Substitutions in a minibinder against an Oceanospirillales OGFr domain protein

The target was an opioid growth factor receptor (OGFr) conserved domain-containing protein from Oceanospirillales, possibly one domain of it: MYEVFPMDSRLNPMQLQWLQFYLHGGEDNRGRTLAHIRSQRFSWLEGTHDYVQWLFPLPEASGANQQSPLLTPALARRFMAHPNAESELLTSLDCIAHFWGIVRRQLHFSPNELAGEQEPLWCCPASHNQLRISRVLGCLSCLGQVPIAYELFNYLVNRLRQHGLDPAQLEAVPYWKGASTREPLLPDCAPSIEEIELSLPR

The starting design was a helical minibinder of 74 residues: MLSPEESLAENERILARIMRRLARTLPPEVVNSQYEEILGYIRRFADDPERSHLALRHRLAKLAKAARRVAAER

Backbone model:
Amino acid sequence: MYEVFPMDSRLNPMQLQWLQFYLHGGEDNRGRTLAHIRSQRFSWLEGTHDYVQWLFPLPEASGANQQSPLLTPALARRFMAHPNAESELLTSLDCIAHFWGIVRRQLHFSPNELAGEQEPLWCCPASHNQLRISRVLGCLSCLGQVPIAYELFNYLVNRLRQHGLDPAQLEAVPYWKGASTREPLLPDCAPSIEEIELSLPR
Amino acid sequence: MLSPEESLAENERILARIMRRLARTLPPEVVNSQYEEILGYIRRFADDPERSHLALRHRLAKLAKAARRVAAER
Repeated sequence: MYEVFPMDSRLNPMQLQWLQFYLHGGEDNRGRTLAHIRSQRFSWLEGTHDYVQWLFPLPEASGANQQSPLLTPALARRFMAHPNAESELLTSLDCIAHFWGIVRRQLHFSPNELAGEQEPLWCCPASHNQLRISRVLGCLSCLGQVPIAYELFNYLVNRLRQHGLDPAQLEAVPYWKGASTREPLLPDCAPSIEEIELSLPR
Repeated sequence: MLSPEESLAENERILARIMRRLARTLPPEVVNSQYEEILGYIRRFADDPERSHLALRHRLAKLAKAARRVAAER
């Protein structure tokens, strides 16, 4: 018999569901697991519009998917406390980047073997994928992946130029820049430099 | 130090000092990779000293934790 127990009052049920979805094999609001979404064909990833908010939540409500979790400092703290949180988030990034024709190695981004076919989805004057990019950049920044978000932003701008598009003329670029420089949500939980040095082995 | 230039120089000194200590425990390829990644970040965000210093502390704390775990397993 399965019972529903009272949950932490500082996280709402959707936020708790999101933690299960990302870290424990649970389902999003449509009954899909993280692994299922990551395994989808490119045509599904392009044509489906309500999964990105679950892969990359933000603090602000989405007009496109009202049934998605909102990032809060409390949620971010719970998520980032898990040892796999960073790797899961970056795996989701690598999955959607692959769909956009991009491969990442640490902080370095480059075109993948599918870039010729996939770059037109976003490397163009305007596209809904440019809104998805803003969401990805914003979520990465909010969850403390600021160097990765910044390098992705620089890569995207550089690719636009390489394809003859003037980044100054694209409406999306200011939003990408703003998203890539958002403040992390977590309060400063990092110890002082003195505390770090005292904690080092030997 | 309040100036962005002075803050960057201090963050670079802190990074170098602590990474030298971490190299006693962590594999050289991990230390070198993390050094370059963190250095790139603090330089790129040098005009926001609070942000870059917070990120520096956060990243170094993670590495210190990893080093303590490696040392405990020896």

The site combined a target helix carrying V146, P147, Y150 and E151, a loop running through E183 and P191, and a helical stretch presenting I193, I196 and E197, followed by L200 and P201. Binder helix 1 lay along I193 to L200, helix 2 faced V146 to E151, and helix 3 reached from T181 to P201. Every residue mentioned with a number above 74 belongs to the target, and the rest to the binder.

All structures and effects came from comparing computer predictions, not from measurement. Each mutant was judged against the parent sequence, the best design up to that point.

L54R, in helix 3, was computed to be neutral. The leucine had no consistent partner, whereas arginine formed a salt bridge with E183 and touched D188. Its charge suited this acidic loop, but exposed ion pairs often barely repay the cost of shedding water, which may be why the parent sequence stood.

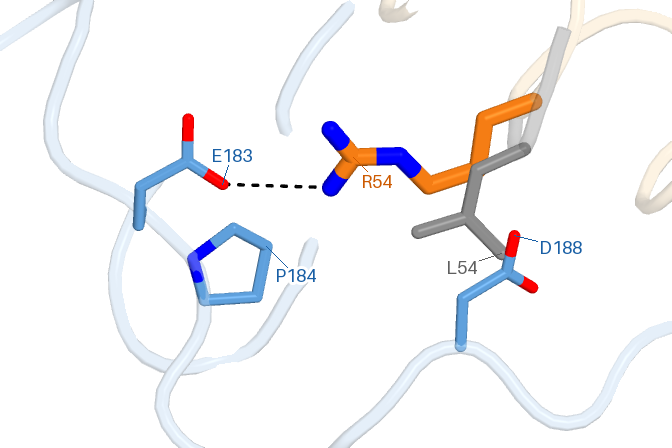
L54R near target E183, P184 and D188, with the old side chain gray, the new one orange and target residues blue. Here and below, any dashes link polar atoms that lie close in one sampled model; a bond that most other predictions lack is treated as absent in the text.

A55Y, also in helix 3, was computed to be favorable. Alanine had made no lasting contact, but tyrosine reached P147, and aromatic rings generally sit well against proline. Binder H58 also gained a hydrogen bond to the C189 backbone, while E37 left L107. The added nonpolar contact plausibly helped, and this mutant became the parent sequence.

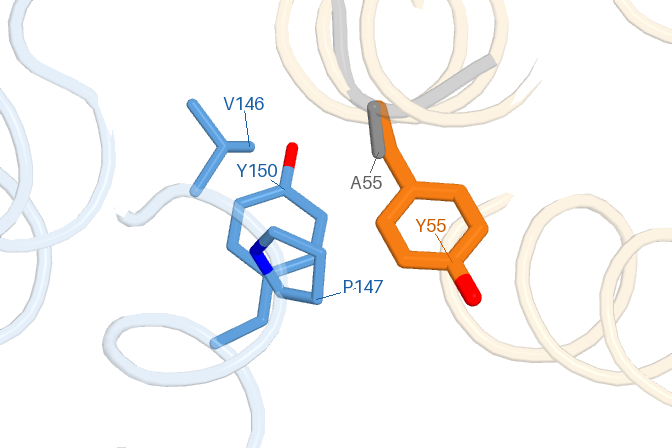
A55Y beside target V146, P147 and Y150.

I14Y, in helix 1, made no computed difference and was not kept. Tyrosine rested against I193 as isoleucine had, and binder I18 also met that residue. Either side chain apparently supplied enough nonpolar surface.

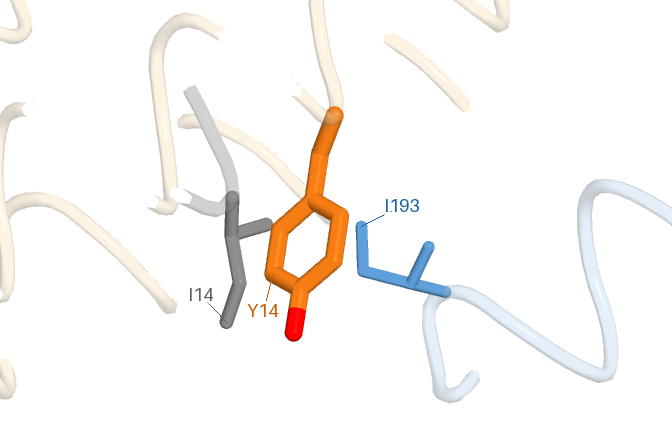
I14Y with target I193.

One turn along, I18L was likewise computed to be neutral and was set aside. Both isomers lay against E197, so moving the side-chain branch changed little.

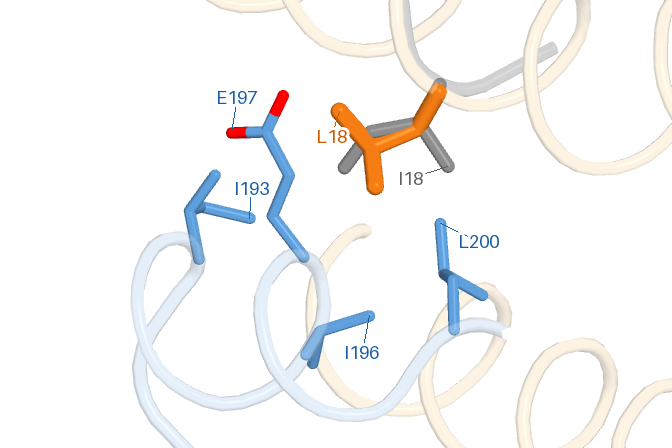
I18L among target I193, I196, E197 and L200.

H58M, in helix 3, had a neutral computed effect. Histidine had hydrogen-bonded to the backbones of G144 and C189 and touched V146 and P147. Methionine gave up those bonds and nestled among G144, V146, P184, C189 and A190. Broader packing seemed to offset the polar losses, and histidine stayed.

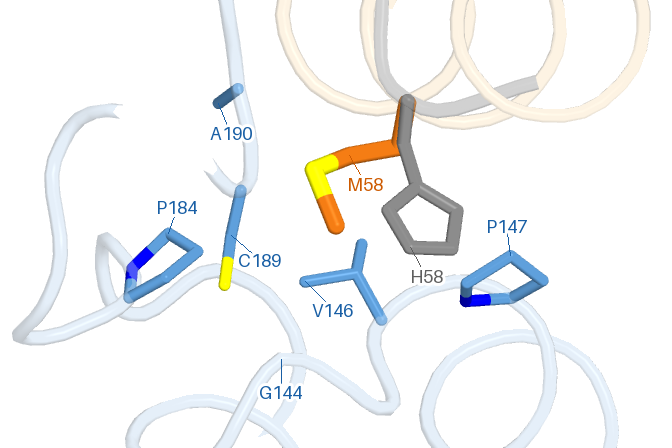
H58M with target G144, V146, P147, P184, C189 and A190.

Next door, R57Q was computed to be neither favorable nor unfavorable. Arginine had paired with E183, hydrogen-bonded to the A190 backbone and touched S192 and I193. Glutamine bonded to the P191 backbone instead and kept I193. The binder shifted, losing the R44 salt bridge to E151 but gaining others of its contacts, including a hydrogen bond from R21 to the P201 backbone. These may have compensated, and the parent sequence was unchanged.

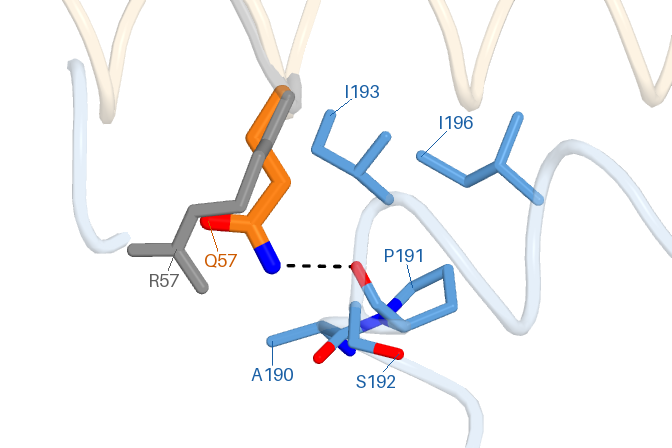
R57Q near target A190, P191, S192, I193 and I196.

H58Y was computed to be favorable and was carried forward. Tyrosine abandoned histidine's backbone hydrogen bonds and lay against L107 and P147. As the binder repositioned, R51 replaced R44 as the partner of E151, L54 met Y150 and R17 met E197. Since methionine had been neutral, nonpolar character alone seemed insufficient, and the broad ring or the placement it encouraged probably mattered.

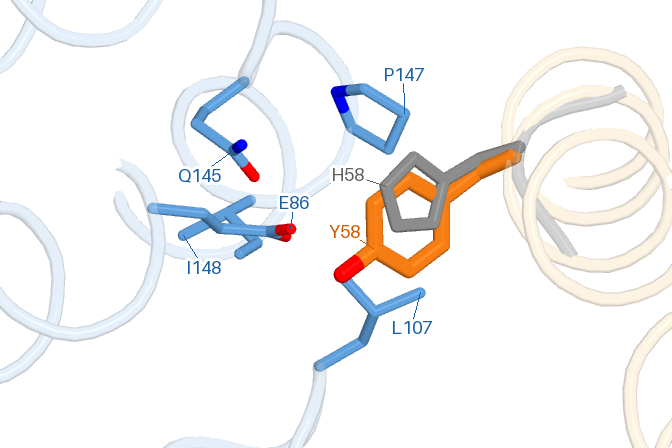
H58Y with target E86, L107, Q145, P147 and I148.

E37Y, in helix 2, proved unfavorable in the computation and was dropped. Glutamate had no stable partner in this parent sequence, and tyrosine only grazed Q106. The contacts offered little explanation, though the substitution did trade a well-hydrated charge for a ring with little to rest on.

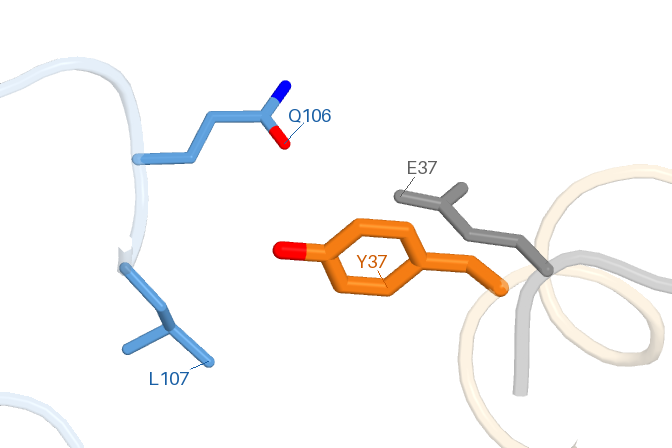
E37Y near target Q106 and L107.

Y41F, a turn further on, was computed to be unfavorable, so tyrosine remained. Its hydroxyl had hydrogen-bonded to E151, which phenylalanine could not do, and the new ring leaned on Y150 instead. E151 also switched from binder R51 back to R44. The result suggested that a hydrogen-bond donor was valuable opposite this glutamate.

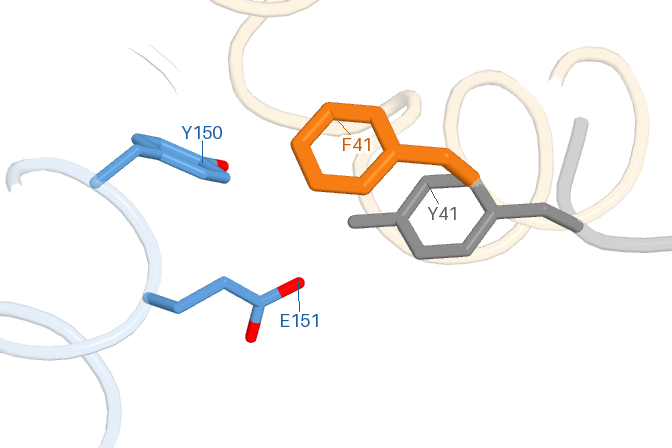
Y41F beside target Y150 and E151.

V30I+E50A+H53Y was computed to be strongly favorable and became the parent sequence. Position 30, in helix 2, had no regular target contact before or after. In helix 3, alanine removed the faint contacts of E50 with Y150 and T181, and tyrosine took over from histidine against I193. R44 regained E151 from R51, and both R51 and L54 settled against T181. A larger ring on I193 or one less negative charge near an acidic surface might have helped, but no substitution was tested alone, so none could be credited.

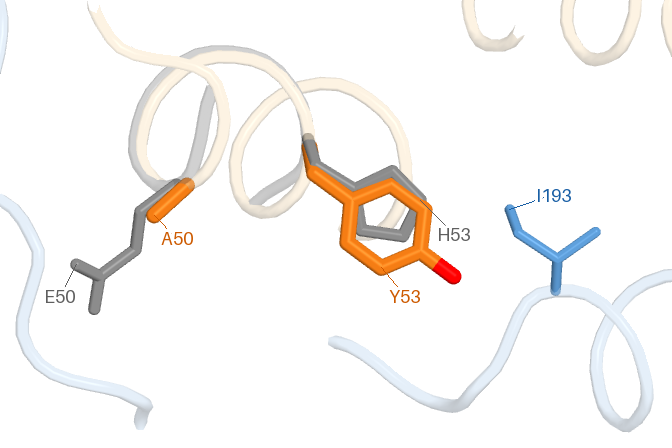
H53Y and E50A, shown with target I193.

On this background, E37Y was computed to be strongly unfavorable and was discarded. Where glutamate had no partner, tyrosine merely brushed L107. Binder R57 lost its salt bridge to E183 while gaining a bond to the P191 backbone, and L54 left T181. Again the ring found little to cover, and this time contacts elsewhere suffered too.

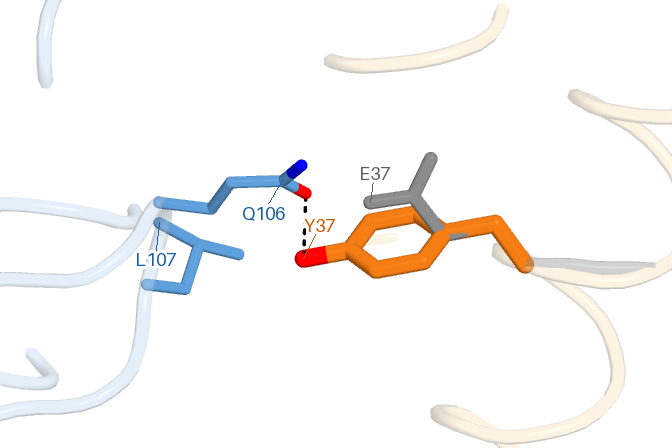
E37Y alongside target Q106 and L107.

For L22K, in helix 1, the computed effect was strongly unfavorable, and leucine was retained. It had sat against L200, which lysine hardly reached. Replacing a leucine pairing with a charge that prefers water probably weakened this hydrophobic end of the interface.

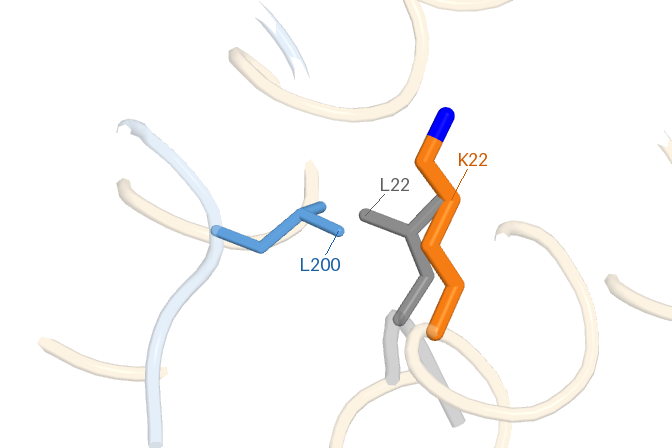
L22K with target L200.

I18F+T25Y+L54R was computed to be highly unfavorable and went no further. In the parent sequence, I18 touched E197, T25 skimmed P201, and L54 lay against V146 and T181. The mutant could not be placed reliably on the target, so there were no new contacts to interpret. L54R had been neutral earlier, but that was before the leucine had these partners, so it could not be cleared either.

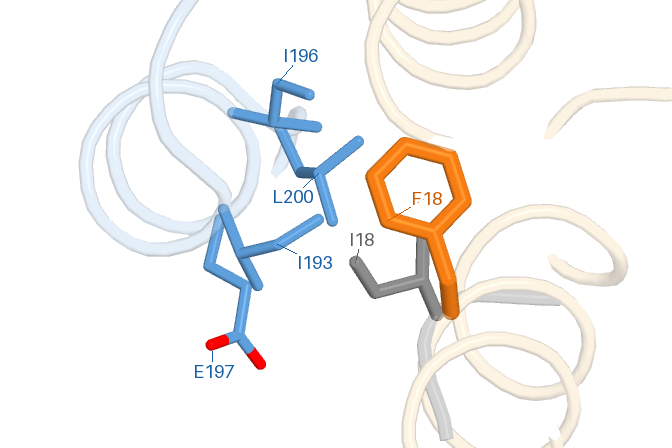
I18F laid onto the parent's pose, with target I193, I196, E197 and L200.

A61Y, in helix 3, was computed to be strongly unfavorable and was rejected. Alanine had fitted against P191 and I196. Tyrosine kept both and added a hydrogen bond to the D188 backbone, yet binder R51 and L54 left T181, and R51 displaced R44 at E151. The bulky ring probably disturbed a close fit, at a cost the extra bond could not cover.

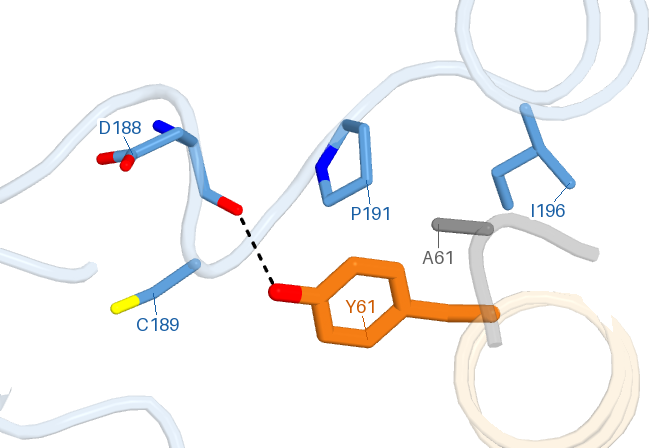
A61Y among target D188, C189, P191 and I196.

The computation found I18F+E36D+R59Y strongly unfavorable, leaving the parent sequence in place. Phenylalanine extended position 18 from E197 to I193, I196 and L200. Position 36 stayed out of contact, and Y59 reached L107 where arginine had no partner. Binder K62 gained a salt bridge to E86, but those from R44 to E151 and R57 to E183 disappeared. Wider packing evidently did not make up for the losses, though no single substitution could be blamed.

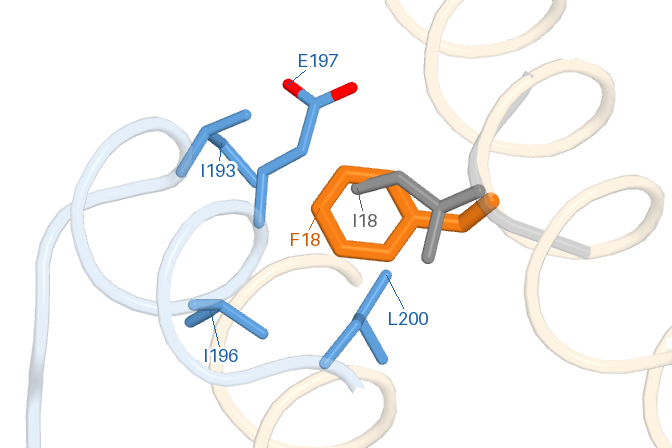
I18F with target I193, I196, E197 and L200.

R57Q, applied to this later parent sequence, was computed to be unfavorable and was not adopted. Glutamine exchanged arginine's E183 salt bridge and its contacts with A190, S192 and I193 for a hydrogen bond to the P191 backbone. The binder shifted, with I14 leaving I193 and R51 moving from T181 to E151 and N154. Given the earlier neutral result, the value of arginine appeared to depend on the surrounding fit.

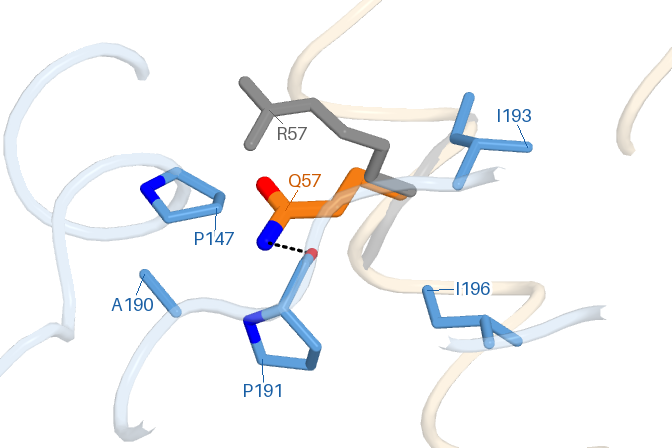
R57Q near target P147, A190, P191, I193 and I196.

I42L+A61Y+A66R was computed to be strongly unfavorable and was also left behind. Positions 42 and 66 had no persistent target contacts in either form. Y61 again bonded to the D188 backbone beside P191 and I196, and R51 and L54 again left T181. A61Y had been similarly costly alone, making it the likely cause.

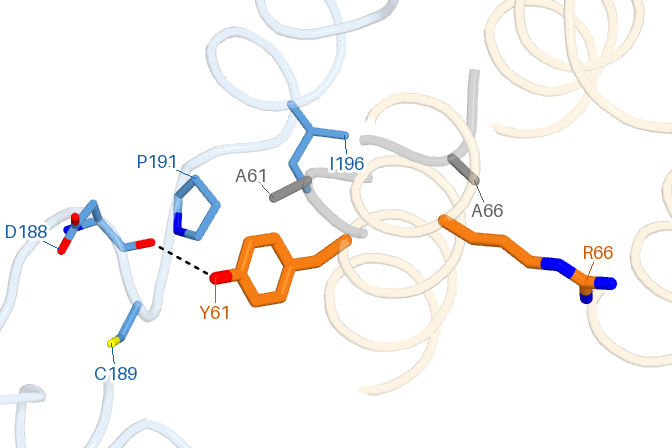
A61Y and A66R, shown with target D188, C189, P191 and I196.

The best design overall carried V30I+E50A+H53Y+A55Y+H58Y. It was computed to be far more favorable than the start, with a confidently predicted interface: MLSPEESLAENERILARIMRRLARTLPPEIVNSQYEEILGYIRRFADDPARSYLYLRYRLAKLAKAARRVAAER

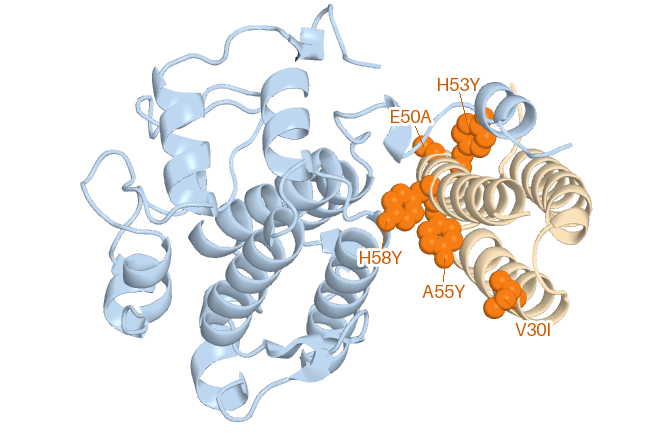
The final complex, with the target pale blue, the binder pale orange and side chains that differ from the start as orange spheres.

For this target, the predictions favored nonpolar cover of the stretch from I193 to P201. Binder I14 and Y53 met I193, L60 and A61 met I196, L22 met L200, and A67 and A71 met P201. Position 14 accepted tyrosine and position 18 leucine, but 22 was better hydrophobic and 61 small. Around V146 and P147 they favored tyrosine at 58, with L54 spanning V146 and T181. Tyrosine at 55 helped when introduced, although it was not among the final contacts.

The predicted interface also answered the target's charges, with the Y41 hydroxyl and R44 at E151, R57 at E183, R17 at E197 and D48 at K177, while R51 lay against Y150, F153 and T181. Of these, only positions 41 and 57 were tested directly. The predictions argued against lysine at 22, tyrosine at 37 or 61, phenylalanine at 41 and, in the improved design, glutamine at 57. Phenylalanine at 18 remained suspect, having appeared only in unfavorable combinations.